# Substitutions in a minibinder against an Aurantimonas SeqA domain protein

The target is the negative modulator of initiation of replication SeqA N-terminal domain-containing protein from Aurantimonas coralicida.

Target sequence: MKTIDIDIEVHKRIEADRTAFEETENEILRRLLGLPKFDCHQAIKGNFDESGGRAAWSSGGVSLSHGSQLEMHYGGRKIEAKIDDGAILYNGERYKAPSPAAIKAVVDCGGPPAARNGWNDWSVLLPNGTKRSISSMR

Starting binder sequence: SRRDRAARQMQNVLRVAGIDQSFDEVKEEMEILRKYRPTLEELTINVLNGMGLKYTYKVKDGIFYAYILVDGEIRKAVVNLN

Predicted complex (target, then binder):
């Protein structure tokens, strides 16, 4: 959240539009500017999460926060991806699921265009510095 | 659609083999593999091999019959290739 200095005239205009005692100035301003309604409870929870309202990726009982780092290995190479606003981002492309991303990663490394169980291929790097396959988290 | 039917059949093959992938995941991976222009028969073999399954198969009257070894027992799945 950013703060701004406002003068008395701006403050008066904001307060003139207040509809509830507990309404924040930010909520009032969003309404005046025609922006979508903002849930302050979500904003409070977002203060502990870098994602700031960006979506986790969720599938098969596993949820990985926005910004989670993923890796897999093929042909002696480390291949990297991340969770980006609800998707697996690999090499600039967004994937809904691990297997498609793994297939593309292998092909990009010169491997065959073959089905793979990407749940076993991809690992997430946890905040504590450990690494787990995403299949182990199901 | 025809692609949706293929993906549902493939999802069923994987489920019989003990592999749980959502319809959307199966569909997306098949879409990537289709760039290499396989027939549905070739795609089915590719999936069974790529998932590391132990199986045999036969094709009769446009039906792919897979006999998959799972935990010491043979399970059957089918794909209509037509």
């Amino acid at each position: 959240m950013k703060t701004i200095d406002i003068d008395i005239e701006v403050h008066k205009r904001i307060e003139a539009d207040r509809t509830a005692f507990e309404e924040t100035e930010n909520e009032i301003l969003r309404r005046l500017l025609g922006l979508p309604k903002f849930d302050c409870h979500q904003a409070i929870k977002g203060n502990f999460d870098e994602s700031g309202g960006r979506a986790a990726w969720s599938s098969g009982g596993v949820s990985l926060s926005h910004g989670s780092q993923l890796e897999m290995h093929y042909g002696g190479r480390k291949i990297e991806a991340k969770i980006d606003d609800g998707a697996i981002l690999y090499n600039g492309e967004r994937y809904k699921a691990p297997s498609p991303a793994a297939i593309k990663a292998v092909v990009d490394c010169g491997g065959p265009p073959a089905a793979r169980n990407g749940w076993n291929d991809w690992s997430v790097l946890l905040p504590n510095g450990t690494k787990r396959s995403i299949s182990s988290m199901r | 659609s025809r692609r949706d039917r293929a993906a549902r059949q493939m999802q069923n093959v994987l489920r019989v083999a003990g592999i749980d992938q959502s319809f959307d995941e199966v569909k997306e991976e098949m879409e990537i593999l289709r760039k290499y222009r396989p027939t549905l028969e070739e795609l089915t073999i590719n999936v069974l091999n790529g998932m590391g399954l132990k199986y045999t198969y036969k094709v009769k009257d446009g039906i792919f019959y897979a006999y998959i070894l799972v935990d010491g027992e043979i399970r059957k799945a089918v794909v209509n290739l037509n």

All structures and binding outcomes here are computed predictions, not measurements.

## Q21F

The binder's Q21 sits in a loop and hydrogen-bonds to target S99. Following Q21F, predicted binding is reduced. The mutant cannot be placed reliably on the target, perhaps because a bulky ring with no hydrogen-bonding groups suits this polar spot poorly. The starting sequence remains the working design.

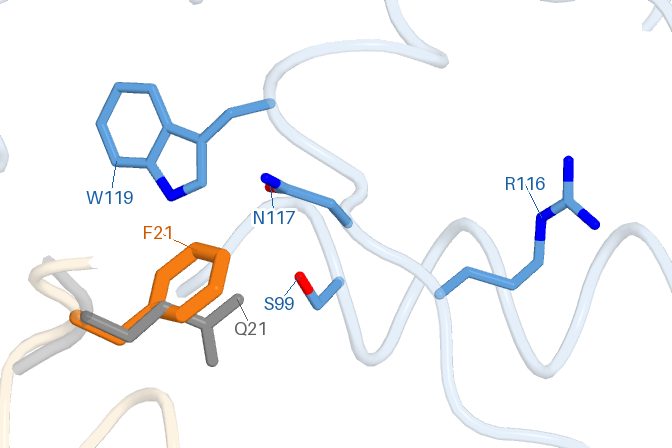
Q21F overlaid on the earlier pose near target S99, R116, N117 and W119, with the old side chain gray, the new one orange and target residues blue. These views use one predicted model apiece and draw its polar contacts as dashes; the text follows the consensus of the predictions, so the two can differ.

## N46D

On binder helix 3, N46 hydrogen-bonds to the backbone of target P113 and A115 and rests against A114. Changing it to aspartate has essentially no net effect on modelled binding. D46 keeps the A114 and A115 contacts and binder R37 takes over the P113 bond, but binder Q21 and E25 lose some contacts with target S99. These changes may cancel, and the substitution is set aside.

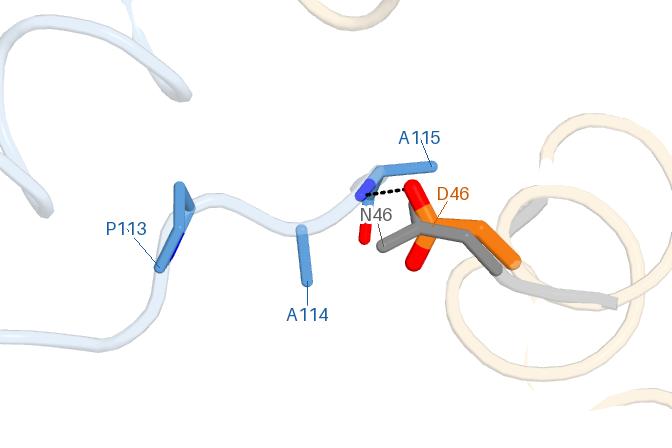
N46D beside target P113, A114 and A115.

## K54E

K54 lies in a binder loop and makes no lasting contact with the target. Introducing K54E increases predicted affinity, and the mutant becomes the working design. E54 has no steady partner either, so contacts do not explain the gain, though longer-range attraction to the site's lysines and arginines is possible.

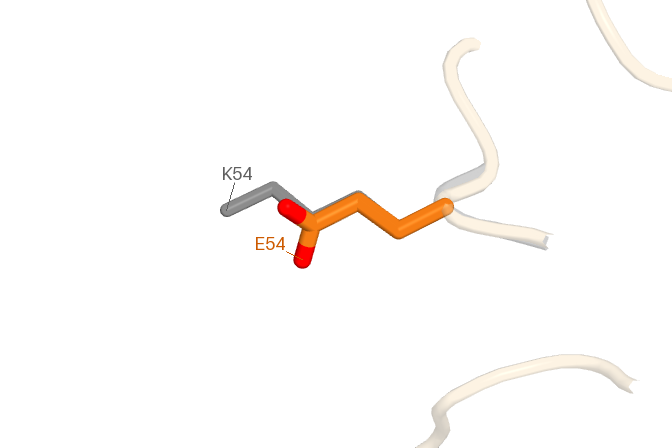
K54E, with no target residue near enough to draw.

## E29M, V47I and L69P

In the working design, E29 on helix 2 lies against target S99, P100 and I103, V47 on helix 3 touches target A115, and L69 on strand 2 has no steady target contact. Together, E29M, V47I and L69P are a predicted gain for binding, and all three are kept.

M29 now meets I103 and A115, I47 stays on A115, and P69 remains out of contact. Methionine plausibly suits this nonpolar patch better than a carboxylate, but no single substitution can be credited.

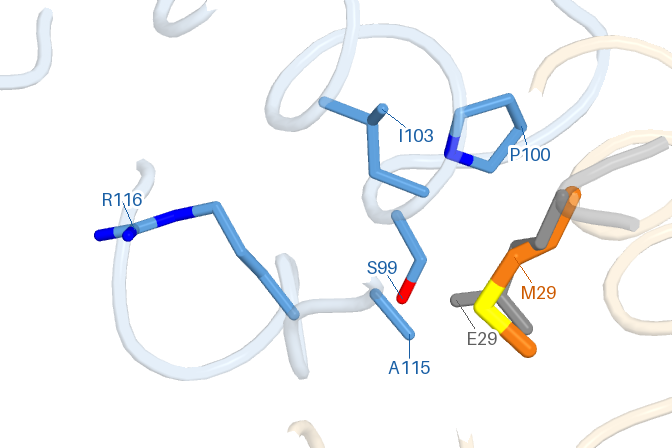
E29M among target S99, P100, I103, A115 and R116.

## E25D, L33R and N46T

On binder helix 2, E25 touches target A97 and S99 and hydrogen-bonds to W119 and to both the side chain and backbone of S99. Farther along, L33 covers target I103 and P113 to A115, while binder N46 bonds to the backbone of that same loop.

The model suggests that the three substitutions together severely hinder recognition, and they are dropped. No reliable complex emerges. Burying arginine against a nonpolar surface could be costly, as could altering either hydrogen-bonding residue, and these effects cannot be separated here.

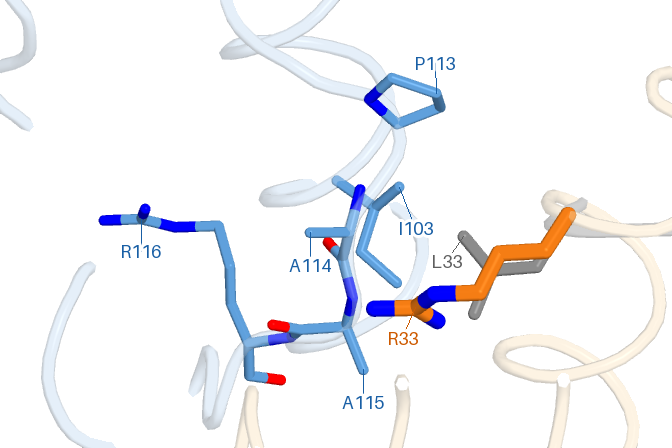
L33R overlaid on the earlier pose near target I103 and P113 to R116.

## N46D in the updated design

Binder N46 still bonds to the backbone of target P113 and A115, but now has I47 next door. Following N46D, predicted binding is enhanced, and the substitution is carried forward.

Again D46 touches A114 and bonds to A115, while binder R37 picks up P113. Binder M29 loses its contact with A115, and L33 its contact with P113. This time the contacts with target S99 survive, which may be why the same substitution fares differently.

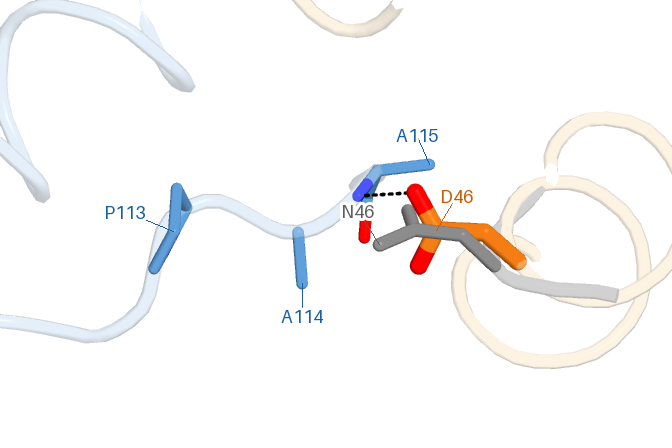
N46D in the updated binder, beside target P113, A114 and A115.

## R37F

The binder's loop residue R37 now hydrogen-bonds to the backbone of target P113. Changing it to phenylalanine has little net effect on computed binding, so R37 stays. F37 only grazes P113 and A114, which suggests that the hydrogen bond is dispensable.

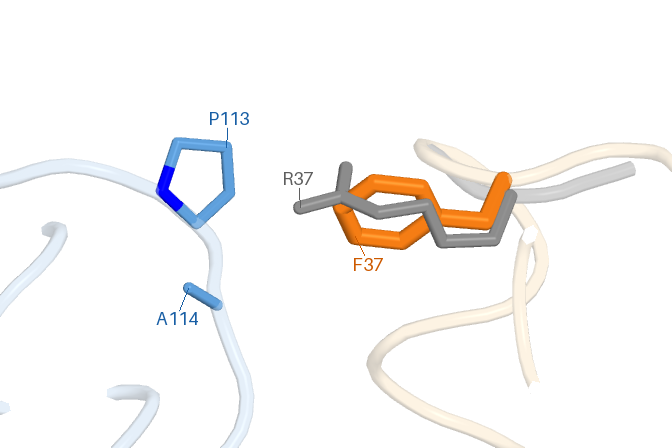
R37F next to target P113 and A114.

## E25K, E28R and M29E

All three positions are on binder helix 2. E25 bonds to target S99 and W119, E28 touches target K96 and P100 and bonds to the K96 backbone, and M29 rests on target I103. Introducing the three substitutions sharply decreases predicted affinity, and none is kept.

The model finds no convincing placement for this mutant. Two acids become bases facing an already basic site, and a charge returns beside I103. Any of these changes could contribute.

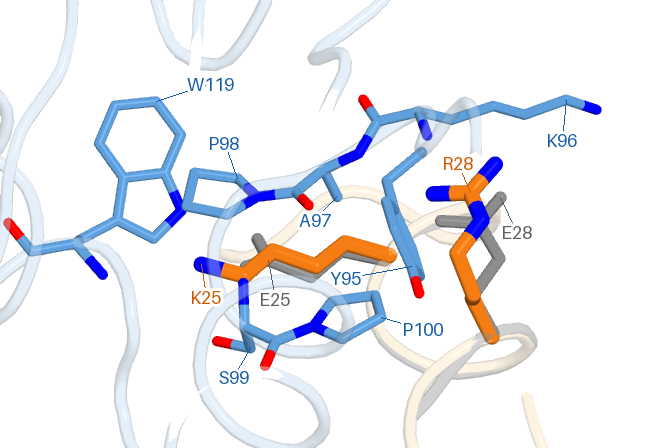
E25K and E28R overlaid on the earlier pose near target Y95 to P100 and W119.

## E25D

Here only binder E25 changes, the residue that touches target A97 and bonds to S99 and W119. E25D is a predicted loss for binding, so glutamate stays.

D25 keeps the same partners, but elsewhere binder M29 gains contacts with target S99 and A115, and binder D20 loses its salt bridge to target R138. Reaching those partners with one methylene fewer may pull the binder into a less favorable position.

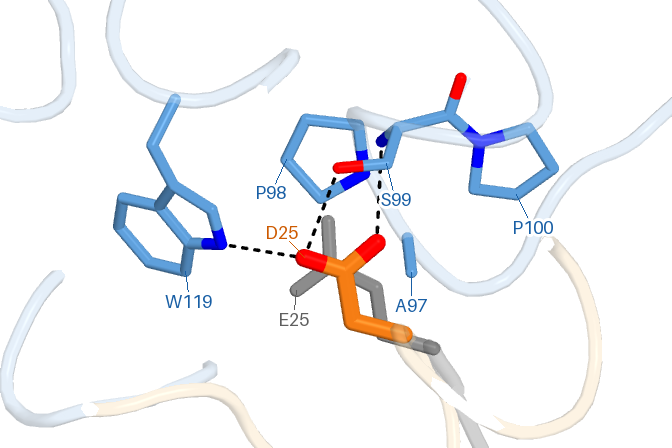
E25D with target A97 to P100 and W119.

## E28I

Binder E28 lies against target K96 and P100 and bonds to the K96 backbone. The model suggests that E28I hinders recognition, and the working design is unchanged. I28 touches only P100. Removing a negative charge near K96 may be the cost, and a beta-branched residue may also sit less comfortably in the helix.

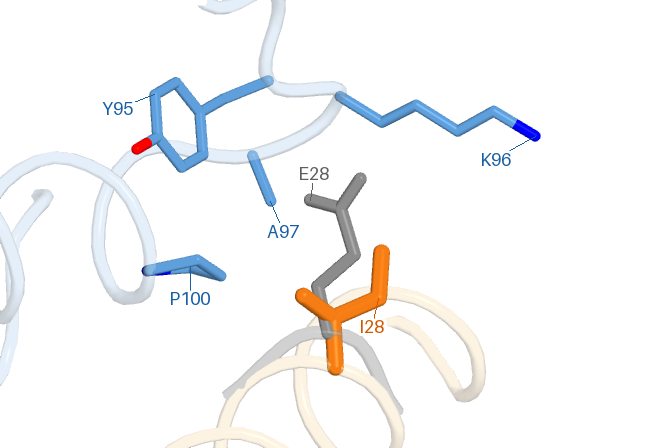
E28I near target Y95, K96, A97 and P100.

## D20S

The binder's loop residue D20 holds target R138 through a salt bridge and a hydrogen bond from its own backbone. Following D20S, predicted binding is essentially unaltered, and D20 is retained. S20 keeps just the backbone bond. The salt bridge therefore seems to add little, and its loss is unlikely by itself to explain E25D.

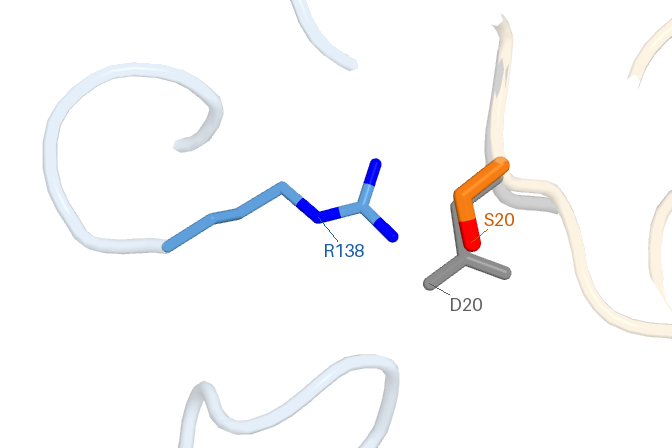
D20S beside target R138.

## E28D

Binder E28, in contact with target K96 and P100, is shortened to aspartate. What follows is an enhancement of modelled binding, and D28 joins the working design.

Like isoleucine, aspartate touches only P100, so these contacts cannot explain their opposite outcomes. Aspartate may preserve attraction to nearby K96 while having less flexibility to lose on binding than glutamate.

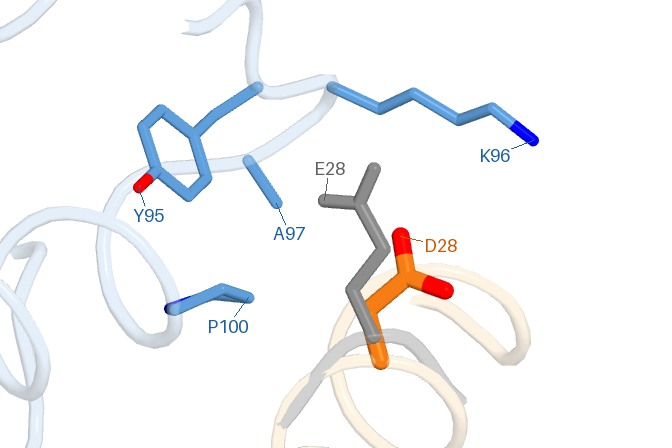
E28D near target Y95, K96, A97 and P100.

## D28F

The binder's new D28 rests on target P100. D28F is a large predicted loss for binding and is discarded.

F28 lies against target K96 instead, and binder D24 loses its contact there. Binder Q21 and D20 lose their S99 bond and R138 salt bridge, respectively, while M29, I32 and D46 gain some packing. The ring probably shifts the interface as well as removing a useful charge.

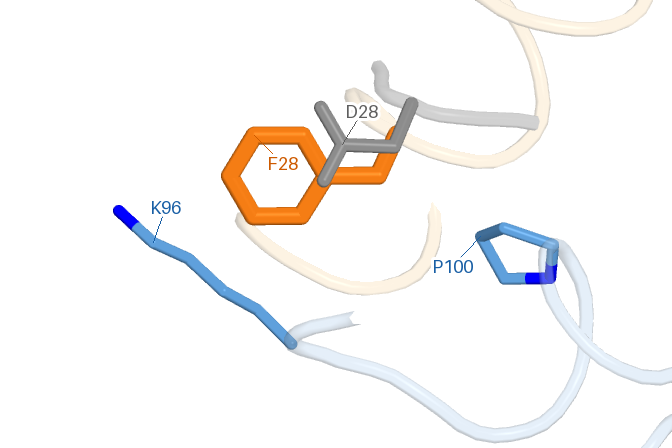
D28F with target K96 and P100.

## T56S

T56, on binder strand 1, has no persistent target contact. Introducing T56S leaves predicted affinity about the same, and threonine stays. S56 also makes no steady contact, so the missing methyl group presumably matters little.

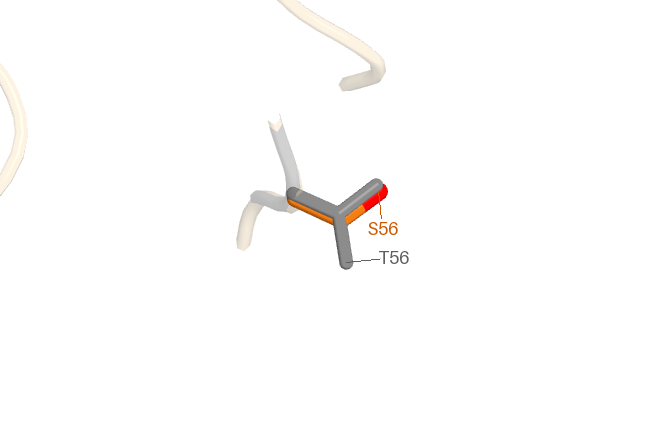
T56S, with no target residue near enough to draw.

## E25Y

Binder E25 still sits against target A97 and bonds to S99 and W119. The model suggests that E25Y greatly hinders recognition, so it is not adopted. No dependable pose is found. Tyrosine is likely too large for this spot, and its single hydroxyl a poor replacement for the carboxylate.

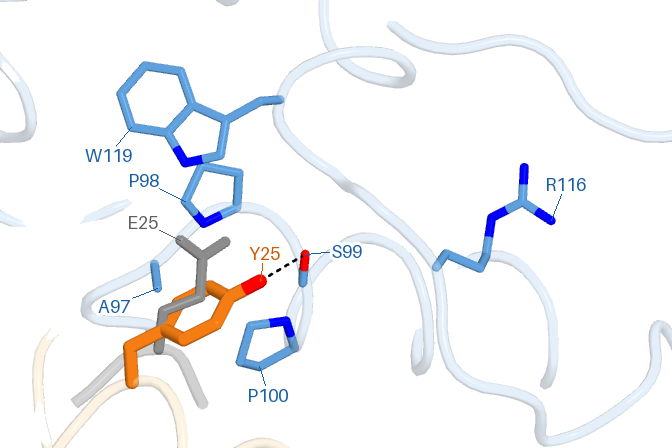
E25Y overlaid on the earlier pose near target A97 to P100, R116 and W119.

## Q21D

Binder Q21 now hydrogen-bonds to both S99 and N117 of the target. Following Q21D, predicted binding is reduced, and glutamine stays.

D21 gives up both bonds and takes over the salt bridge to target R138 from binder D20, while binder I32 loses touch with target K104. Together with Q21F, this suggests that the position needs glutamine's reach and polar amide.

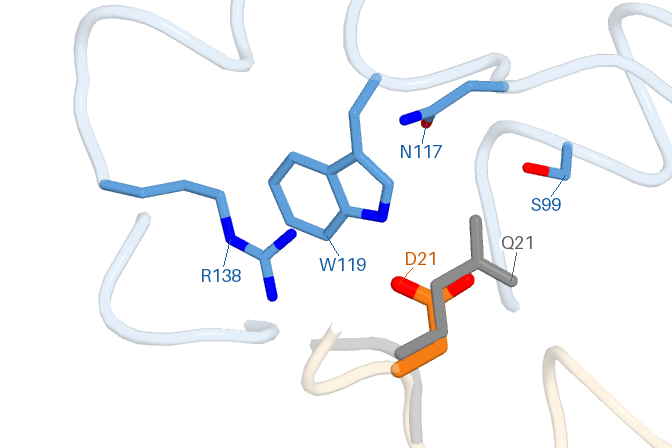
Q21D among target S99, N117, W119 and R138.

## The final design

The best design is the E28D mutant, which also carries E29M, N46D, V47I, K54E and L69P. It is predicted to bind far better than the start, with a confidently modelled interface.

Final binder sequence: SRRDRAARQMQNVLRVAGIDQSFDEVKDMMEILRKYRPTLEELTIDILNGMGLEYTYKVKDGIFYAYIPVDGEIRKAVVNLN

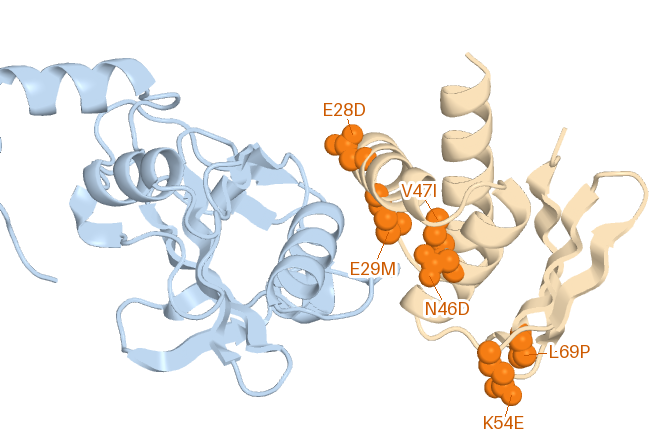
The final complex, with the target pale blue, the binder pale orange and side chains that differ from the start as orange spheres.

## What this target wants

The predictions favor a polar anchor on target S99, N117 and W119, supplied by glutamine at binder position 21 and glutamate at 25. Both shorter and aromatic replacements fare worse. At binder position 28, over target P100, they favor aspartate ahead of glutamate and disfavor the hydrophobic residues tried.

Beside this anchor, binder M29, I32, L33, Y36 and I47 cover the largely nonpolar surface of target P100, I103 and P113 to A115, and M51 rests on target R116 and N117. Hydrophobic side chains appear to suit these positions, although none was tested alone. Binder D46 bonds to the target backbone and is favored in the background where the S99 contacts survive. The side chains at binder positions 20, 37 and 56 seem more forgiving.

Added negative charge can help predicted binding, as at binder position 54, but not at the expense of the Q21 hydrogen bonds. Above all, the predictions argue against aromatic bulk at 25 or 28, and against the combinations that put new basic residues on the binding face of helix 2.